# Nanobody design against a halobacterial transcription factor

Target, a transcription factor from Halobacteria: MPESVEVVNVVGSGNLGRELDLDAVLQDIAGNSSIDSVDRTSQGITVRFSGETGTISLYRSGKYTIMGSDSVEGLHRTNETFLEILIEYGIIDGKNGYSVSVTNYVYSVDLDRDINITQLDIWLGEEAEYEPEQFPYIVYHPSDIDCTMTISASGKCVINTSVGEEAVNRVISKLKQQLDELQMQE

Starting nanobody, numbered sequentially along the chain: QVQLQESGGGLVQPGGSLRLSCAASGRTFPFYAMSWFRQAPGKEREFVAVAFSGSDIAFYADSVQGRFTVSRDDAKNTVYLQMNSLKPEDTAVYYCAIRQYGYRRSGDIYWGQGTQVTVSS

In silico complex, binder last:
């Protein structure tokens, strides 16, 4: 049976390519009907939208991040909404030249088995960290890709990676093979 | 250097609710796990709950499952613990802790100073 691998969060970034007066931007856009809230933070402004999961952090440099999108499509939809609002208030002239790129994927994975965390930690060696006095899970850094995986005793895992689902599936397959070998040795 | 500031503890009657907050500053890694632990007098510190950056995924100790909910605001680097249906055995000092991650390595673990929760009639 295929493993239960699900994208649960996507983080992206974009750049408006110019410095902004963040207080002026906040004053301009805060009343827009598509915006739920705009908050000033120490580093920038945070923009939340009605009916969308993505949240914008916009910085004085014109750089921004979109956090909390549940899919790549959602990331791009939030970016489109954001850019359309900026056009409405004359902050930018058009959407051309502004794209968002994914910087992190979060996957939820269920290995569908209970894990002997102590035994797995030993098997994974230097690629794994387990601090049972502080956290009830392994932190696993596979050496061949940009990936961090947390593994709980219940077999539920959270994966952060800059690469797509293909690479994640390879890591999961390798891990499941190792787990099968450990169980055969019991 | 990460600094953690807990708040929201206090005295509450059995069956009541409290909401704890833990705000982090000084993070340098792209990802984090923020956890709640508790320690009652004369007992070992025990895990309560953990939240992960960039997701709604959370894990809970069996003793609090269904009564406690962890949430986070990644833009504010803050984690919340909503404690409902409180019992006298929930009385403890509650600590938040953060462990940061990049793709290739983890950072150090940092602890807050704790906030007292007392559940008594």
């Amino acid at each position: 049976m295929p493993e239960s691998v699900e994208v649960v969060n996507v983080v992206g970034s974009g750049n408006l390519g110019r410095e902004l007066d963040l207080d002026a931007v906040l004053q301009d856009i805060a009343g827009n009907s598509s915006i739920d809230s705009v908050d000033r933070t120490s580093q920038g402004i945070t923009v939340r939208f009605s009916g969308e999961t993505g949240t914008i952090s916009l910085y004085r440099s014109g750089k921004y991040t979109i956090m909390g999108s549940d899919s790549v499509e959602g990331l791009h939809r939030t970016n489109e909404t954001f850019l359309e609002i900026l056009i409405e208030y004359g902050i930018i002239d058009g959407k051309n030249g502004y794209s968002v790129s994914v910087t992190n994927y979060v996957y939820s994975v269920d290995l569908d088995r209970d894990i002997n965390i102590t035994q797995l930690d030993i098997w994974l060696g230097e690629e794994a960290e387990y601090e049972p006095e502080q956290f009830p899970y392994i932190v696993y850094h596979p050496s061949d890709i940009d990936c961090t995986m947390t593994i709980s005793a219940s077999g539920k895992c959270v994966i952060n990676t800059s690469v797509g689902e293909e690479a994640v599936n390879r890591v999961i397959s390798k891990l499941k093979q190792q787990l099968d070998e450990l169980q055969m040795q019991e | 250097q990460v600094q953690l500031q807990e708040s929201g503890g206090g005295l509450v009657q059995p069956g009541g609710s409290l909401r704890l907050s833990c705000a982090a500053s000084g993070r340098t890694f792209p990802f984090y796990a923020m956890s709640w632990f508790r320690q009652a007098p004369g007992k070992e510190r025990e895990f309560v709950a953990v939240a992960f950056s960039g997701s709604d995924i959370a894990f809970y100790a069996d003793s609090v499952q269904g009564r406690f909910t962890v949430s986070r605001d990644d833009a504010k680097n803050t984690v919340y613990l909503q404690m409902n249906s409180l019992k006298p055995e929930d009385t403890a000092v509650y600590y938040c802790a953060i462990r940061q991650y990049g793709y290739r390595r983890s950072g150090d673990i940092y602890w807050g100073q704790g906030t007292q929760v007392t559940v008594s009639s």

All structures and binding changes described here were computed, and none was measured.

## CDR3 and the patch around target Phe135

Round 1 tried S35T + Y101W on the starting design, the first parent. Binder Ser35 in CDR1 lay against target Phe135, and Tyr101 in CDR3 against target Thr148. Relative to the parent, the pair was predicted to be neutral for binding and was not kept. Trp101 spread across target Phe135, Val139, Thr148 and Thr150, while Thr35 only grazed Phe135. Covering more surface was apparently not enough.

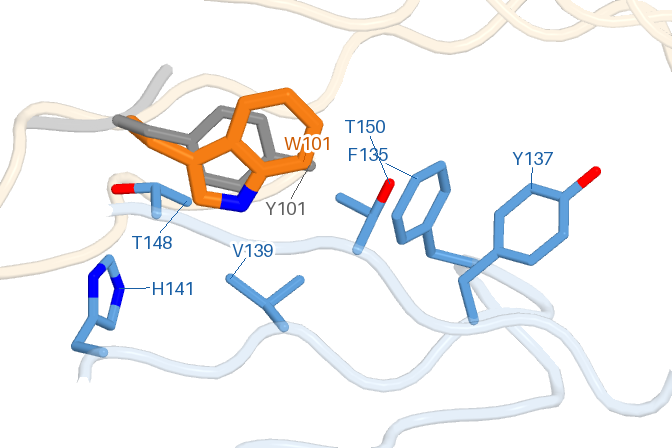
Y101W beside target Phe135, Val139, Thr148 and Thr150, with the old side chain gray, the new one orange and target residues blue. Throughout, dashed lines are the polar contacts of just the one model drawn; a bond that most other predictions lack is treated as absent in the text.

Round 2 made S106P in CDR3, where the serine hydrogen-bonded to target Glu129 and His141. Under this edit the modelled interface became weaker, and the parent stayed. Pro106 kept only a faint contact with His141. Proline lacks a hydroxyl and restricts the backbone, so either the lost bonds or a changed loop shape could have been responsible.

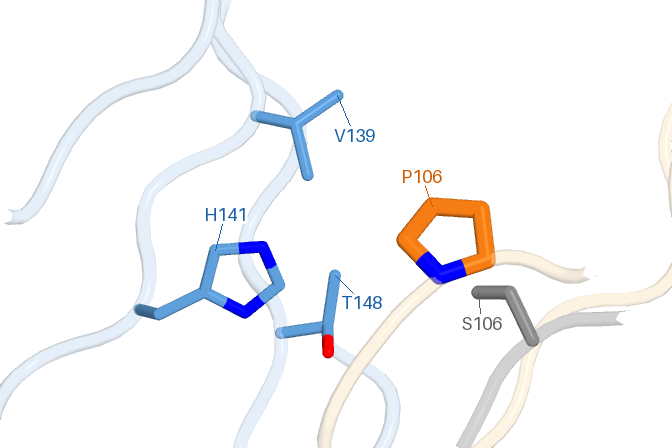
S106P near target Val139, His141 and Thr148, with the old binder laid onto the new pose.

Round 3 tested S35D, replacing the serine next to target Phe135. Computed against the parent, binding was flat, and the edit was dropped. Asp35 hydrogen-bonded to target Tyr137, but binder Arg104 lost its bond to the backbone of target Ile145, which may have offset the gain.

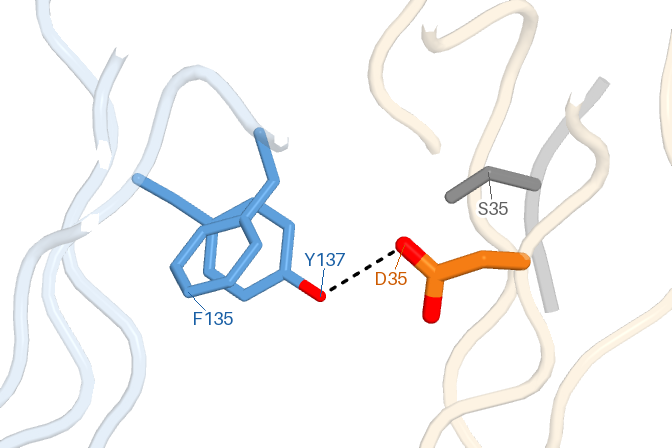
S35D with target Phe135 and Tyr137.

## CDR2 and CDR3 along the target's strands and loops

Round 4 combined I57V + Y103I. Ile57 in CDR2 touched target Ser108 and Val158. Tyr103 in CDR3 sat among target Asp146, Cys147 and Asn160 to Ser162, with hydrogen bonds that included target Asn104 and the backbones of target Thr103 and Ser162. The binder bearing both edits was predicted to engage the target more tightly, and it became the parent.

Ile103 gave up the tyrosine's side-chain bonds but filled much the same site, and its backbone paired with those of target Cys147 and Thr148. Val57 retained only the Val158 contact. Isoleucine favors an extended backbone, which may have encouraged this strand-like pairing, although neither edit was tested alone.

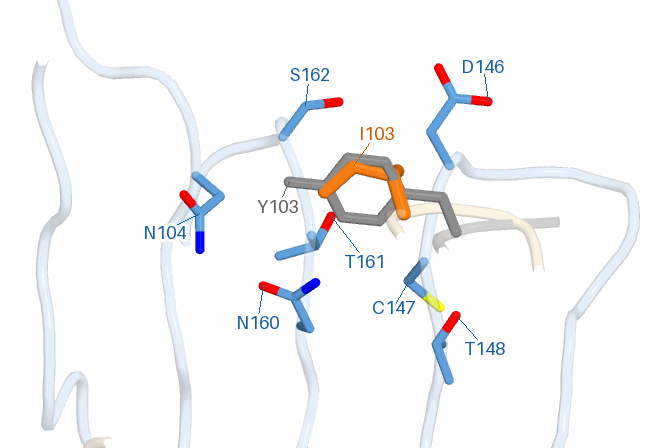
Y103I among target Asn104, Asp146, Cys147, Thr148 and Asn160 to Ser162.

Round 5 applied S55T + Y101L. Ser55 in CDR2 rested on target Val8, while binder Tyr101 hydrogen-bonded to target Tyr137 and touched Val139 and Thr148. Binding was expected to increase with this variant, so both edits were carried forward. Thr55 reached target Asn9 as well as Val8, and the backbone of binder Ser53 bonded to Asn9. Leu101 traded the tyrosine's contacts for a backbone hydrogen bond to target Asn160. Threonine's extra methyl may have seated CDR2 more snugly, but this round could not separate the edits.

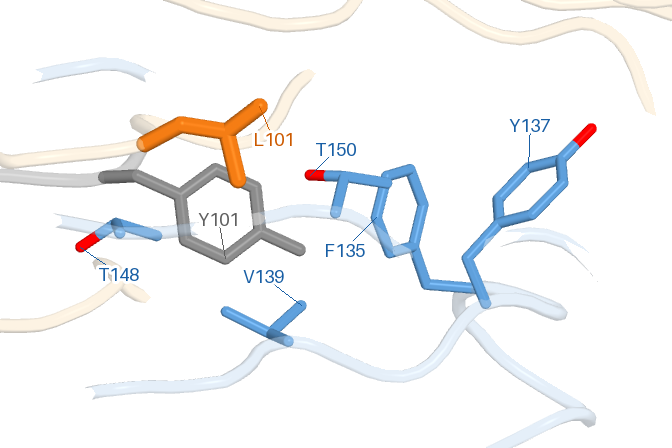
Y101L near target Phe135, Tyr137, Val139, Thr148 and Thr150.

Round 6 made I109T at a CDR3 residue that leaned on target Gln134. The edit was judged likely to be neutral for predicted binding and was set aside. Thr109 hydrogen-bonded to the same glutamine, suggesting that polar and nonpolar contacts served about equally here.

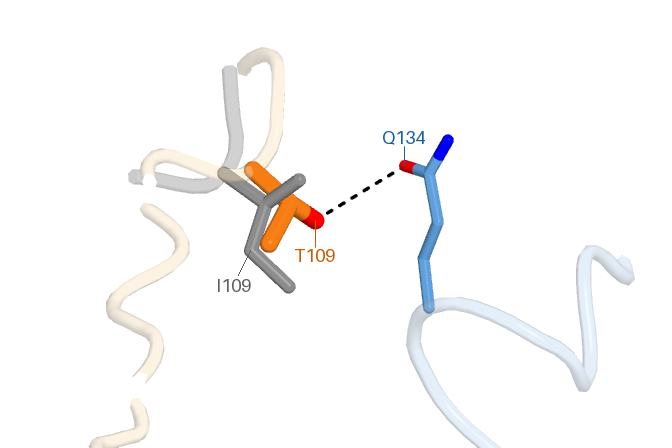
I109T beside target Gln134.

## CDR1 and the polar contacts of CDR3

Round 7 introduced P30V in CDR1, where the proline brushed target Val11 and Met67. The computed interface weakened, and the parent was retained. Val30 only skimmed target Asn104, the binder's Ser53 and Thr55 lost hold of target Asn9, and its Gly26 lost a bond to target Gln43. Proline may therefore have mattered more for loop shape than for direct contact.

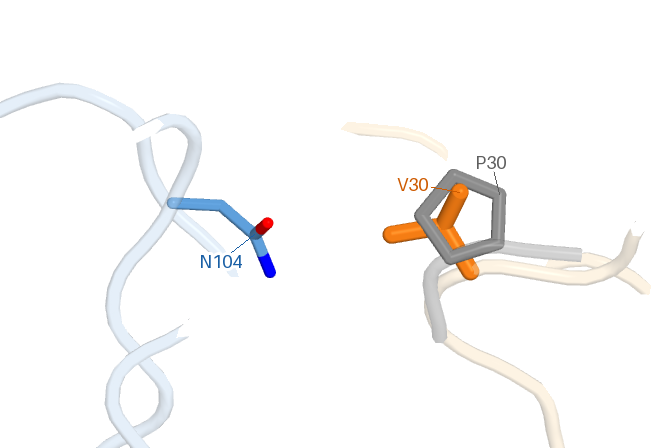
P30V near target Asn104.

Round 8 paired F31W + R104H. Phe31 in CDR1 covered target Val106, Val158 and Asn160, while Arg104 in CDR3 formed a salt bridge with target Asp146. The computed outcome against the parent was negative for binding, and neither edit was kept. Trp31 touched the same residues, but His104 offered Asp146 only a hydrogen bond, and binder Ile103 lost its backbone pairing. Histidine is mostly uncharged at neutral pH, so lost charge was a plausible cause, though tryptophan's bulk could also have contributed.

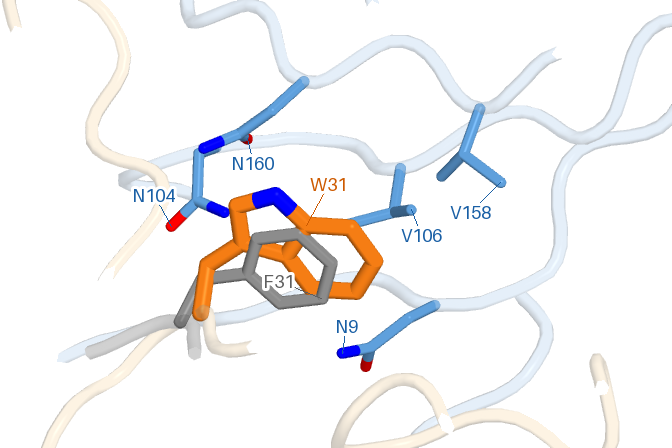
F31W with target Asn9, Asn104, Val106, Val158 and Asn160.

Round 9 changed the same phenylalanine and salt-bridging arginine with F31V + R104K. This binder was predicted to engage the target about as tightly as the parent, which stayed. Val31 still met target Val106 and Asn160 but fell short of Val158. Lys104 preserved the salt bridge to target Asp146 and the backbone bond to His141, suggesting that positive charge mattered more than arginine's particular shape.

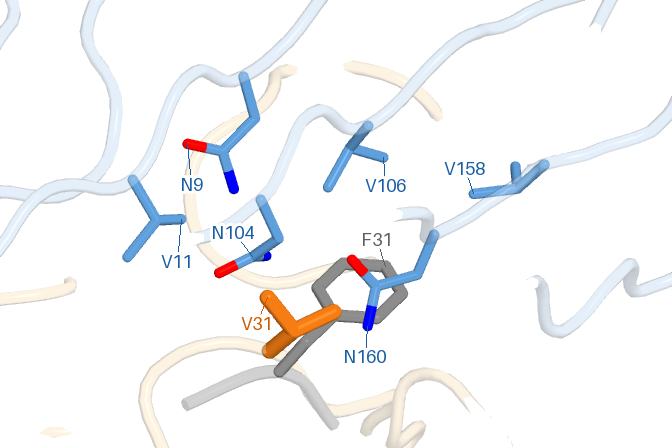
F31V near target Val106, Val158 and Asn160.

Round 10 tried G26A + S106E. The backbone of Gly26 in CDR1 bonded to target Gln43, and binder Ser106 now lay only loosely against target Glu129, Val139 and His141. Binding was expected to stay level, and the pair was not adopted. Glu106 hydrogen-bonded to target His141 and Thr148, but Ala26 lost the Gln43 bond, and binder Phe47 and Val50 left target Tyr137. Gains and losses may have cancelled.

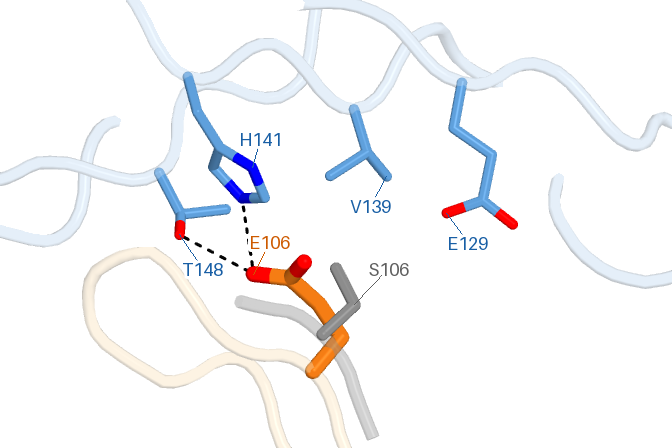
S106E among target Glu129, Val139, His141 and Thr148.

## The aromatic patch and CDR2

Round 11 made S35L, at a serine that by now only grazed target Phe135. The prediction was neutral relative to the parent, so serine remained. Leu35 made fuller contact with the ring, but as with threonine and aspartate, the position seemed tolerant without offering a gain.

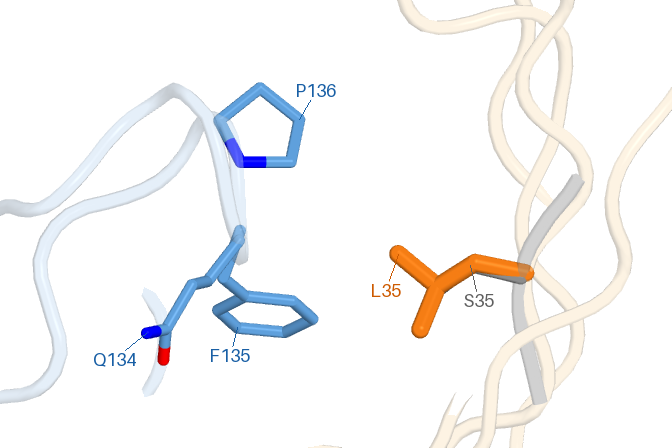
S35L beside target Gln134, Phe135 and Pro136.

Round 12 combined S35Y + F59Y, changing that serine and a CDR2 phenylalanine that lay on target Tyr137, Lys156 and Val158. Under these edits the modelled interface became weaker, and both were discarded. Tyr59 kept the same neighbors and Tyr35 met target Phe135, while binder Ala33 lost that ring and binder Ile109 shifted to it from target Gln134. Crowding at position 35 or an unsatisfied hydroxyl at 59 was possible, but the contacts did not settle it.

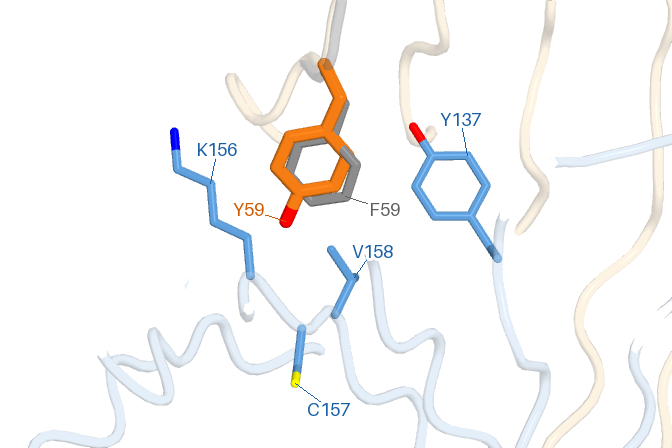
F59Y with target Tyr137, Lys156, Cys157 and Val158.

Round 13 tested the reversion T55S, where threonine touched target Val8 and Asn9. Computed against the parent, the result was negative for binding, and threonine stayed. Ser55 held Val8 but no longer reached Asn9. This single edit supported a contribution from Thr55 in round 5, probably through its methyl group.

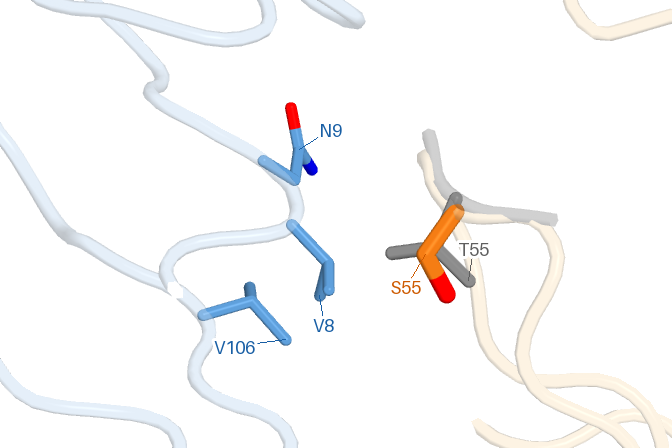
T55S near target Val8, Asn9 and Val106.

## Around target Asp146, Val158 and Glu129

Round 14 applied I103S + R104Q. Binder Ile103 nestled against target Asn104, Asp146, Thr161 and Ser162 and paired with the backbone of Cys147 and Thr148. Binder Arg104 supplied the salt bridge to Asp146. The variant was predicted to engage the target far less tightly than the parent and was rejected.

Ser103 hydrogen-bonded to Asp146, but isoleucine's packing, the backbone pairing and the salt bridge were all gone. Gln104 only brushed target Glu129 and His141. Removing bulk and charge together probably unseated this part of CDR3, though each edit's share was unknown.

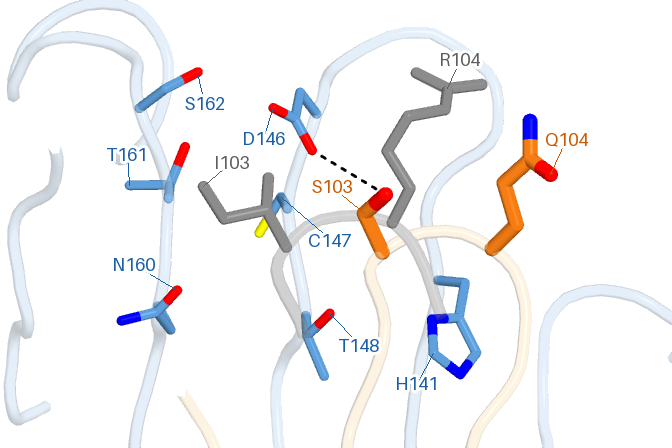
I103S + R104Q among target His141, Asp146 to Thr148 and Asn160 to Ser162.

Round 15 made V57L in CDR2, where valine touched target Val8. Binding was expected to remain level with the parent, which was retained. Leu57 additionally reached target Ser108 and Val158, while binder Phe47 lost target Tyr137. The longer side chain appeared to fit without net benefit.

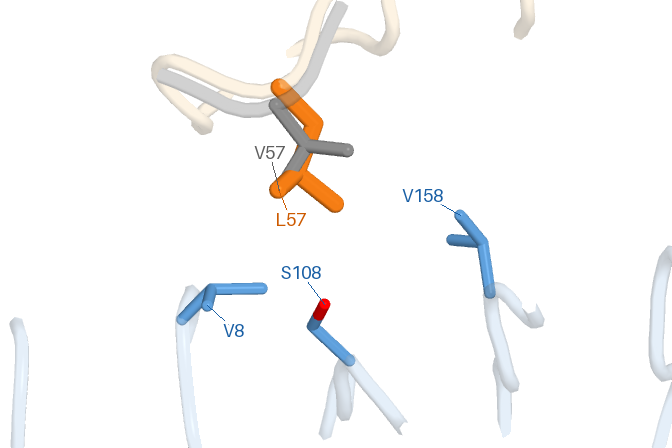
V57L with target Val8, Ser108 and Val158.

Round 16 tried L101Q + R104A. The backbone of binder Leu101 bonded to target Asn160, and Arg104 held target Asp146 and His141. The pair was predicted to be detrimental to binding and was dropped. Gln101 touched target Phe135 and hydrogen-bonded to Thr150, but the Asn160 bond disappeared and Ala104 could form no salt bridge. Lost charge again fitted the result, although the glutamine may have shared the cost.

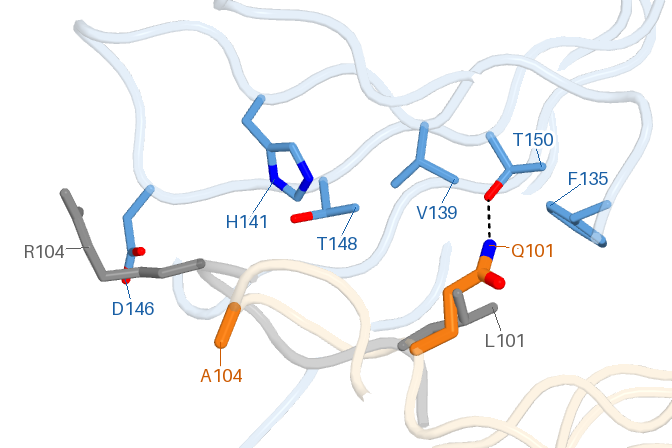
L101Q + R104A near target Phe135, His141, Asp146, Thr148 and Thr150.

Round 17 made R99L in CDR3, replacing an arginine that formed a salt bridge with target Glu129. Under this edit the modelled interface became stronger, and the variant became the parent. Leu99 settled against target Phe135, binder Phe52 also reached that ring, and framework Phe37 met target Glu133. Burying charged groups costs hydration, so nonpolar cover for Phe135 may have been worth more than this salt bridge.

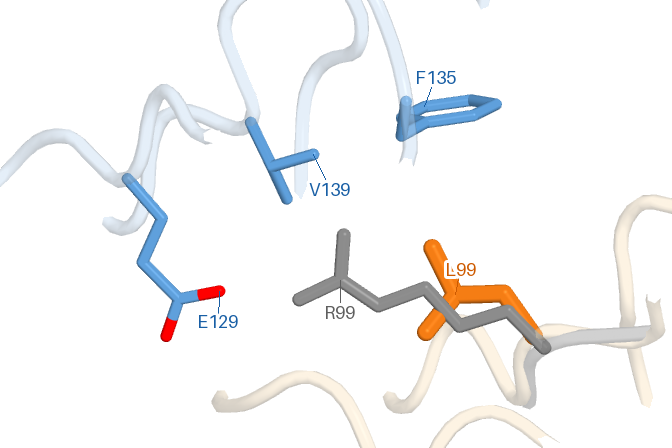
R99L beside target Glu129, Phe135 and Val139.

## The whole interface

The best design carried S55T + I57V + R99L + Y101L + Y103I. It was predicted to bind far better than the start, and its interface was modelled with confidence.

Final nanobody: QVQLQESGGGLVQPGGSLRLSCAASGRTFPFYAMSWFRQAPGKEREFVAVAFSGTDVAFYADSVQGRFTVSRDDAKNTVYLQMNSLKPEDTAVYYCAILQLGIRRSGDIYWGQGTQVTVSS

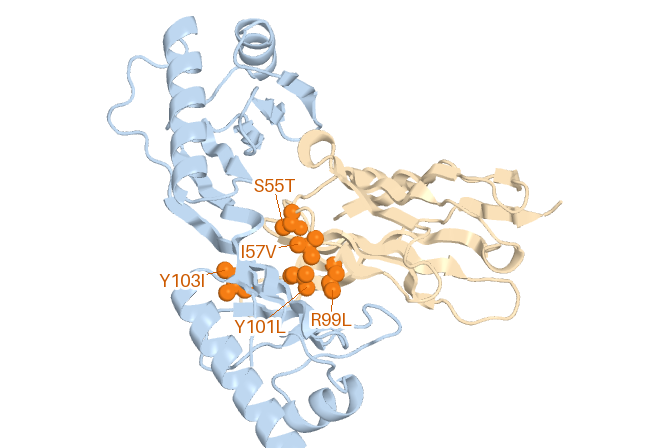
The final complex, with the target pale blue, the binder pale orange and side chains that differ from the start as orange spheres.

The predictions favored a CDR3 anchored by backbone hydrogen bonds around target Thr148, with a branched nonpolar residue such as isoleucine at binder position 103. Beside it they favored arginine or lysine at 104, facing target Asp146. Every variant lacking that charge fared worse, though each also carried another edit.

Elsewhere on the binder, they favored leucine at 99 against target Phe135, threonine at 55 against target Val8 and Asn9, and proline at 30. Leu101 and Val57 fitted, without separate evidence of benefit. The binder's Phe31, Phe47, Phe52 and Phe59 covered the surface around target Val106, Phe135, Tyr137 and Val158, although valine was tolerated at 31.

The predictions argued against proline at 106, valine at 30, serine at 55, tyrosines at 35 and 59 together, and above all small or uncharged polar replacements at 103 and 104 together. Extra contacts at 35, 57 or 106 brought no predicted gain.